# A nanobody against a Pseudomonas DUF3077 protein

The target was a DUF3077 domain-containing protein from Pseudomonas, possibly one domain of it. Every structure and binding outcome here was predicted by computer, and none was measured experimentally.

Target sequence: MTTAPCFLDLLIRVDQDFPSEFAPGAHLTDEQTQQLERISNAAAQSVTTLTSGIAAVGEMLAWIGDKEEISGDALVSLGWLLNHLGETTCRLHDEARHAEYKLKTLPRSAPQNTTSPVRGAEVSQ

Starting nanobody: QVQLVESGGGLVQPGRSLRLSCAASGYTISYYAMAWYRQAPGKQRELVASITVYDRTEYADSVKGRFTISRDNGKNTVYLQMNSLKPEDTAVYYCNVYYYDYWGQGTQVTVSS

The predicted pose of the binder on its target:
């Protein structure tokens, strides 16, 4: 059963939108290579920002927890924000690592000895 | 400490089934794509099956239709159900976070008469 749609469903999915490491003859075009590089870099930068921000919020909460009253509604909302940020961070980290893995493992040209064209494969230079 | 422990291997006759387990500690597997690999004597380790964080699965052609990867996030465990085993499936089987180069001890599967 699939989960309900969420914000991350708006992102390009490395596991769906790029050639599979399991498919015989799969390879990356120059355009797919560049896109995977951009995805990897963007996701890694976002993970850095998200993890730093989560740590900063945690430090502020520890500093003010006994000294300031936070409304129950605000505290619940903050809990869901941190939950969302943590989940998002994990998903972006996985996305970045999958992009790196495809870049490492998939060749840039179709193998010469395959008997059938790879569907969707293009040579671009 | 992060640890992945494979189990469930053994000696079986062709055509029989085995279920391998990979128990994780120090990792929450629901946040990571997980994979099974195998290494036969004298061969390179090869990717057998993967399961993404979105629960999409993929399989090597040599095992497609016979093997099923799954996970139980409550038990923090990944499984490989291996049906219709062939002598060619004889190998040490490893599980791992799909994109990582960290390996458990593996579990030996031997398929022979």
């Amino acid at each position: 059963m699939t989960t309900a749609p969420c914000f991350l469903d708006l992102l390009i999915r490395v596991d769906q939108d790029f050639p599979s490491e399991f498919a015989p003859g799969a390879h990356l075009t120059d355009e797919q290579t560049q896109q995977l590089e951009r995805i990897s870099n963007a996701a890694a930068q976002s993970v850095t920002t998200l993890t730093s921000g989560i740590a900063a919020v945690g430090e502020m909460l520890a500093w003010i927890g006994d000294k300031e009253e936070i409304s129950g509604d605000a505290l619940v909302s903050l809990g869901w924000l941190l939950n969302h940020l943590g989940e998002t961070t994990c998903r972006l980290h996985d996305e970045a690592r999958h992009a790196e893995y495809k870049l490492k493992t998939l060749p840039r040209s179709a193998p010469q000895n395959t008997t059938s064209p790879v569907r969707g494969a293009e040579v671009s230079q | 400490q992060v640890q992945l422990v494979e189990s469930g291997g053994g000696l079986v006759q062709p055509g029989r089934s085995l279920r391998l387990s990979c128990a994780a500690s120090g990792y929450t597997i629901s946040y990571y794509a997980m994979a099974w690999y195998r290494q036969a004597p004298g061969k390179q380790r090869e990717l057998v099956a993967s399961i993404t964080v979105y629960d999409r699965t993929e399989y090597a052609d040599s095992v497609k239709g016979r093997f099923t990867i799954s996970r139980d996030n409550g038990k923090n465990t990944v499984y490989l159900q291996m049906n219709s085993l062939k002598p060619e499936d004889t190998a040490v089987y490893y599980c791992n976070v799909y994109y990582y180069d960290y390996w458990g001890q593996g579990t030996q599967v031997t398929v022979s008469s």

Residues are numbered sequentially along each chain, without an antibody numbering scheme.

The starting nanobody spanned a helix and a loop of the target. Along the helix, its CDR1 residues Y31 and A33 met target C90 and D94, while CDR3 residues Y98 and Y99 lay by target H98 and Y101. CDR2 faced the loop, where binder Y54 rested against target R13 and D15, and binder R56 formed a salt bridge with that aspartate. Binder L47, S50 and E58 gathered around target F22.

## CDR3 position 98

In trial 1, the binding prediction for Y98L was a loss. The binder's tyrosine had hydrogen-bonded to target E21 and packed against E21, H98 and Y101. Leucine offers neither a hydroxyl nor a flat ring, and the variant could not be placed confidently.

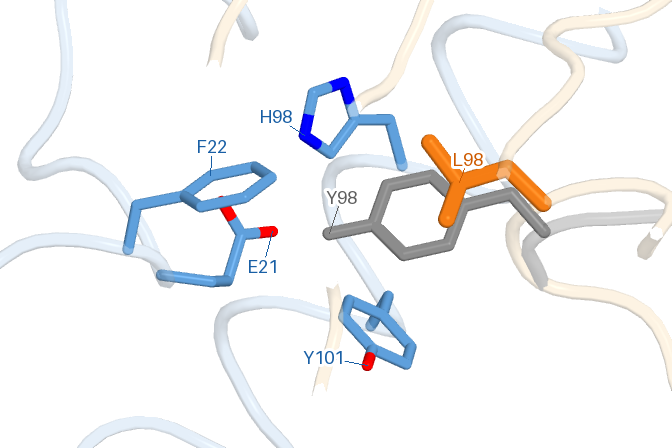
Y98L near target E21, F22, H98 and Y101, with the old side chain gray, the new one orange and target residues blue. Each close-up shows one of several predicted models, with close polar atoms joined by dashes; the text goes by what most predictions agree on, which may be fewer bonds.

With Y98K in trial 2, predicted binding weakened relative to the running best, still the starting design. Lysine might in principle pair with target E21 in place of the tyrosine's hydrogen bond, but no reliable pose emerged to support that.

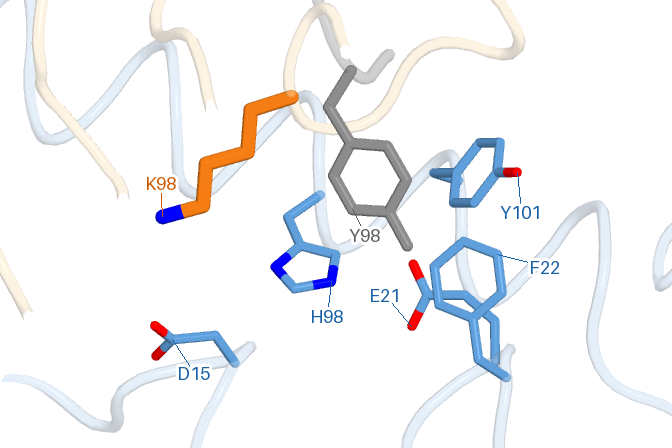
Y98K with target D15, E21, F22, H98 and Y101.

Predicted affinity improved after Y98G in trial 3. Glycine gave up the tyrosine's contacts and only grazed target D94 and R97, while binder Y32 gained packing against target C90. Perhaps a side chain here hindered the seating of neighboring residues, a cost that tyrosine had partly repaid through its contacts. Y98G was carried forward.

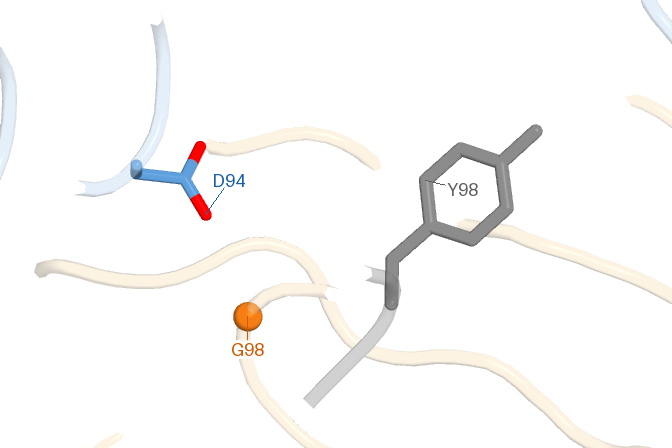
Y98G beside target D94, with the old binder laid onto the new pose.

## CDR1 and CDR2, from helix to loop

For Y31N in trial 4, the binding prediction was essentially no change. The CDR1 tyrosine had lain against target E87 and C90. Asparagine kept the C90 contact and hydrogen-bonded to target R91, which may have offset the lost ring. The running best retained Y31.

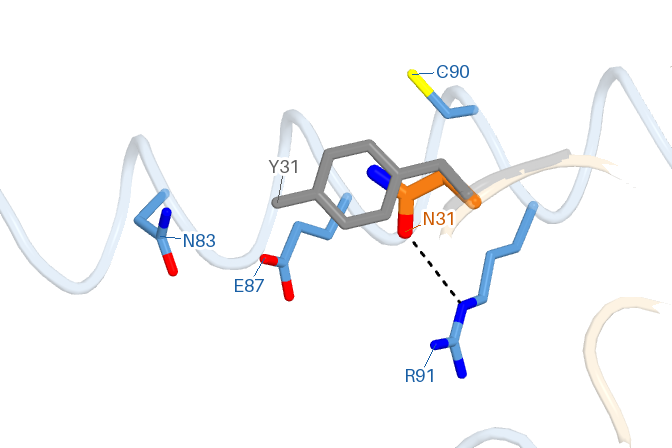
Y31N with target N83, E87, C90 and R91.

In trial 5, V53F weakened predicted binding relative to the running best. This CDR2 valine had only brushed target D94, and phenylalanine yielded no trustworthy pose. A light contact need not mean spare room, and the ring may have crowded the helix.

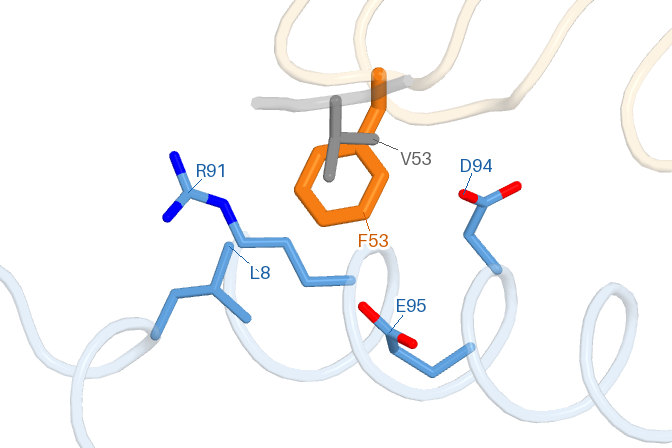
V53F with target L8, R91, D94 and E95.

Expected affinity fell after Y31Q in trial 6. Glutamine still touched target C90, and binder V53 picked up target R91, but the tyrosine's packing on target E87 disappeared. The longer amide also lacked asparagine's hydrogen bond to R91, possibly leaving that loss uncompensated.

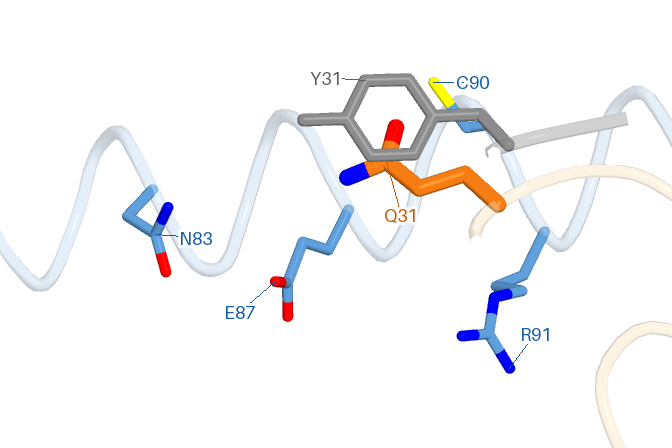
Y31Q with target N83, E87, C90 and R91.

The prediction for Y54L in trial 7 was a loss of binding. The CDR2 tyrosine had packed against target R13 and D15, and with leucine the pose became uncertain. A branched, purely nonpolar side chain may be a poor partner for those charged loop residues.

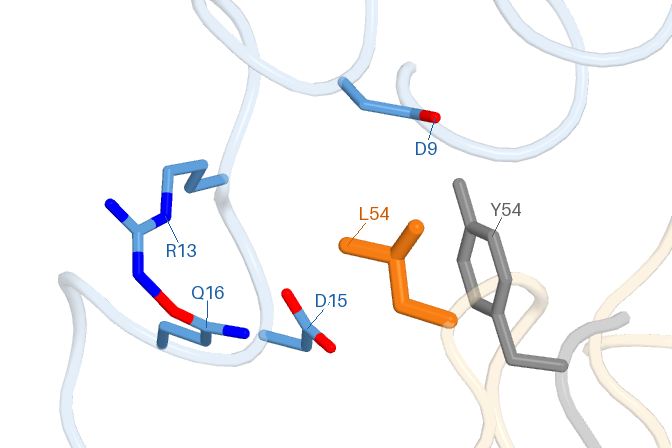
Y54L with target D9, R13, D15 and Q16.

With E58T in trial 8, predicted binding weakened sharply relative to the running best. The CDR2 glutamate had hydrogen-bonded to target S20 and packed against F22, despite lying near the like-charged target E21. Threonine removed that possible repulsion but produced no dependable pose, perhaps because it was too short to preserve the other contacts.

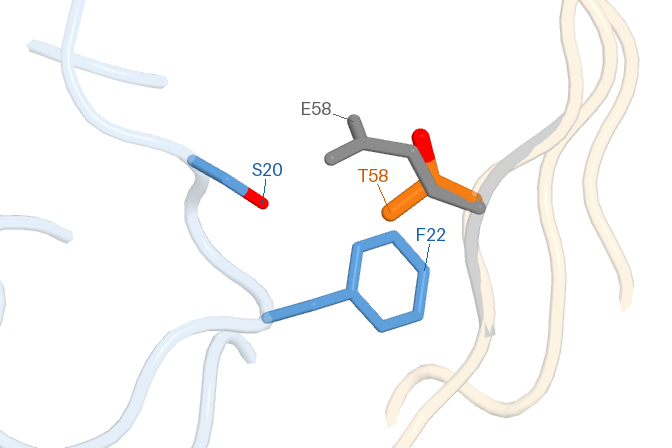
E58T near target S20 and F22, with the variant laid onto the earlier design's pose.

Modelled affinity dropped steeply after Y54F in trial 9. Only the hydroxyl was removed, yet the complex could no longer be modelled with confidence. The tyrosine's packing on target R13 and D15 does not explain so large an effect, though a polar group on the ring may matter in these charged surroundings.

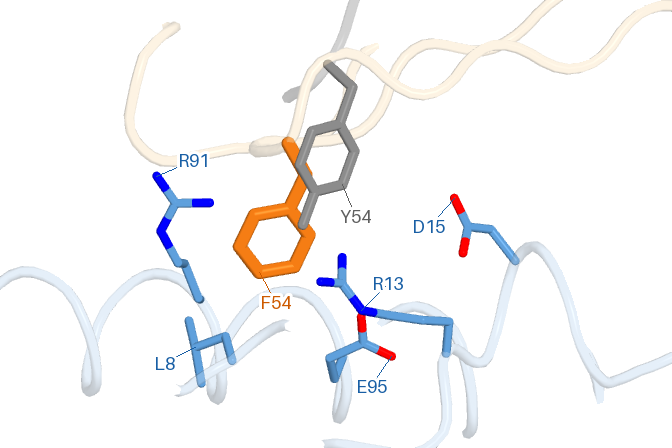
Y54F with target L8, R13, D15, R91 and E95.

For Y31G in trial 10, the binding prediction was a large loss. Glycine left no side chain to cover target E87 and C90, and no convincing pose was found. Tyrosine, asparagine and glutamine had all reached C90, suggesting that this contact helped seat CDR1, although glycine may also have loosened the loop.

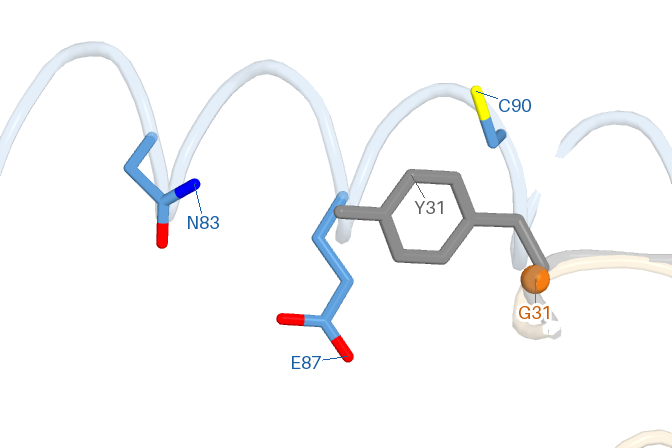
Y31G near target N83, E87 and C90, with the variant laid onto the earlier design's pose.

## CDR3 along the target helix

In trial 11, G98E greatly weakened predicted binding relative to the running best. The glycine had sat lightly against target D94 and R97, whereas glutamate left the binder's placement unresolved. It probably reintroduced bulk at a tight position, and added negative charge near target D94 and E21.

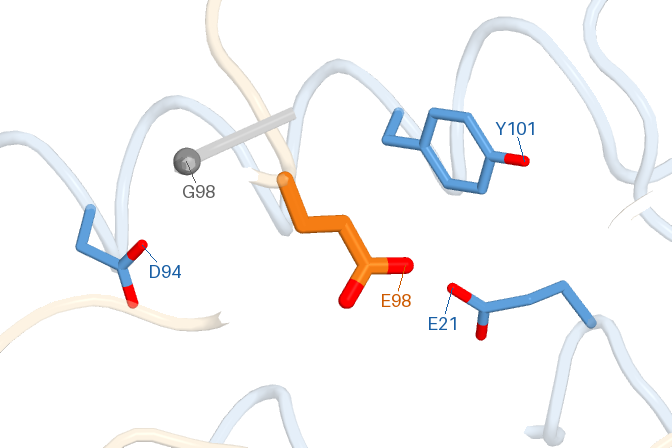
G98E near target E21, D94 and Y101, with the variant laid onto the earlier design's pose.

Predicted affinity rose after Y99F/Y100A in trial 12. Binder Y99 had hydrogen-bonded to target H98 and, through a backbone contact, to R97, while packing on both and on Y101. Phenylalanine kept only the packing on H98 and Y101. Binder Y100 had hydrogen-bonded to target H93 and packed against H93 and R97, whereas alanine merely skimmed R97.

The pose also shifted, so the smaller side chains may have permitted a better overall fit. Neither substitution was tested alone, and neither can take the credit. Both were carried forward.

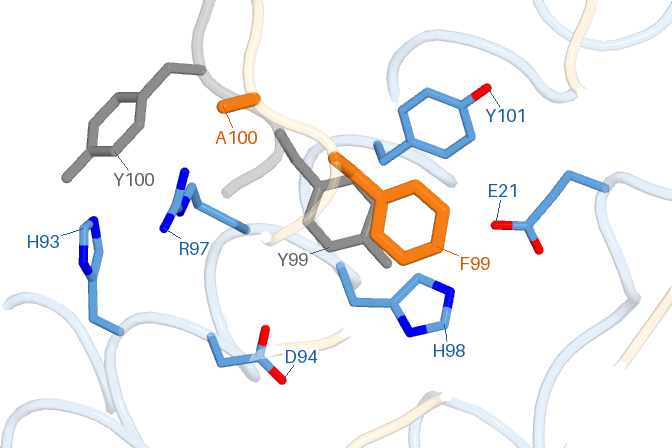
Y99F/Y100A with target E21, H93, D94, R97, H98 and Y101.

## CDR1 around target C90

The binding prediction for Y32N in trial 13 was a large loss. The binder's tyrosine had rested on target C90 and D94, and the asparagine variant had no well-defined pose. A small amide probably could not replace the broad surface that the ring presented to the helix.

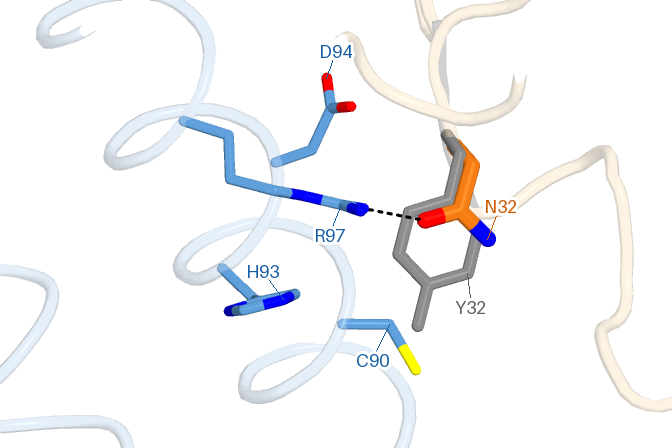
Y32N with target C90, H93, D94 and R97.

With Y31K in trial 14, predicted binding weakened relative to the running best. By then, binder Y31 hydrogen-bonded to target E87 and packed against E87, C90 and R91. Lysine formed a salt bridge with E87 and kept C90, and binder V53 gained contact with R91, but binder Y32 lost its packing on C90. The new charge pair apparently did not make up for the lost aromatic packing.

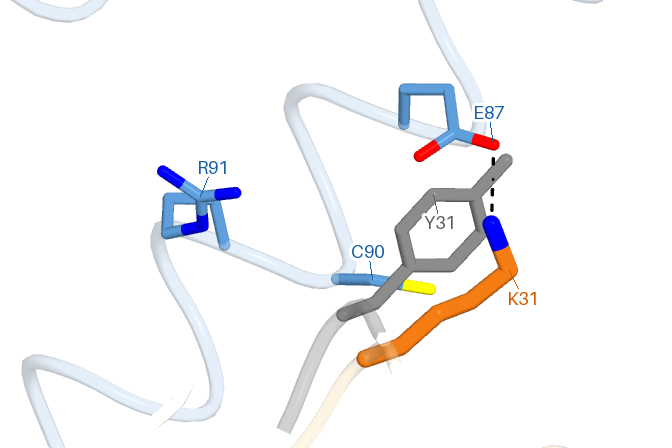
Y31K with target E87, C90 and R91.

## CDR2 and CDR3 across the site

Expected affinity declined after S50I/A100W in trial 15. In CDR2, isoleucine packed against target F22 as serine had. In CDR3, tryptophan exchanged alanine's faint contact with target R97 for packing on H93. Binder F99 regained a backbone hydrogen bond to target R97, but framework residue Y37 lost its hydrogen bond to target Y101. Added bulk may have disturbed the fit, though the two substitutions' effects cannot be separated.

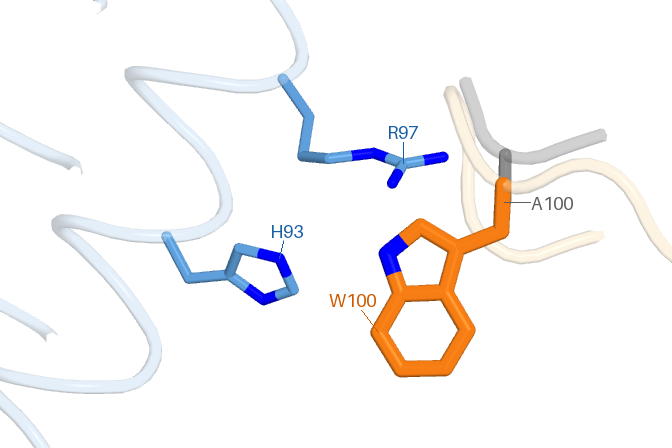
A100W with target H93 and R97.

For Y54W in trial 16, the binding prediction was a gain. In the running best, binder Y54 hydrogen-bonded to the backbone of target L8 and packed against L8, R13 and D15. Tryptophan lost the hydrogen bond but kept the packing and extended it to target L11. Binder R56 gained packing on target D15, while binder A60 lost contact with target F22.

The indole offers a wider surface and, unlike leucine or phenylalanine, retains a polar group, which may suit this mixed nonpolar and charged patch. Y54W was kept.

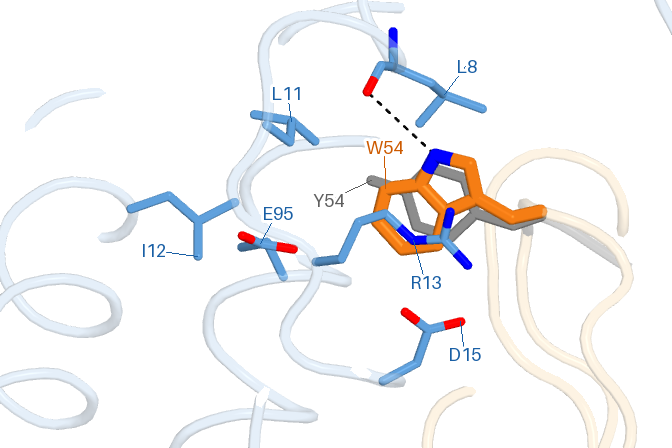
Y54W with target L8, L11, I12, R13, D15 and E95.

## The whole interface

The best design overall carried Y54W/Y98G/Y99F/Y100A. Its predicted binding was far better than that of the starting nanobody, and its interface was modelled with moderate confidence.

Final nanobody: QVQLVESGGGLVQPGRSLRLSCAASGYTISYYAMAWYRQAPGKQRELVASITVWDRTEYADSVKGRFTISRDNGKNTVYLQMNSLKPEDTAVYYCNVGFADYWGQGTQVTVSS

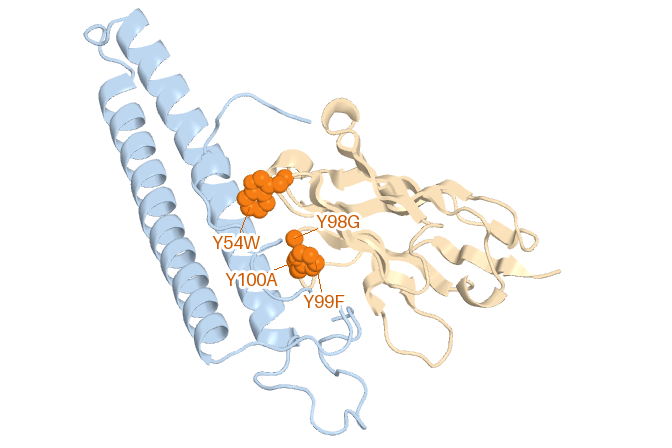
The final complex, with the target pale blue, the binder pale orange and side chains that differ from the start as orange spheres.

## What this target wants from a binder

Along the target helix, the predictions favored tyrosines at binder positions 31 and 32, covering target E87, C90, R91 and D94. Asparagine was a comparable alternative at 31 in an earlier design. In CDR3, they favored glycine at 98 and the F99/A100 pair, with the phenylalanine against target H98 and Y101.

In CDR2, they favored tryptophan at 54, spanning target L8, L11, R13 and D15, a compact valine at 53, and glutamate at 58 reaching target S20 and F22. Binder Y37, L47, T52 and R56 also made contacts, but their preferences went untested.

The predictions argued against leucine or charged side chains at 98, glycine or long flexible residues at 31, and purely nonpolar replacements at 54. They also disfavored shrinking Y32 or E58, enlarging V53, and adding bulk at 50 and 100 together.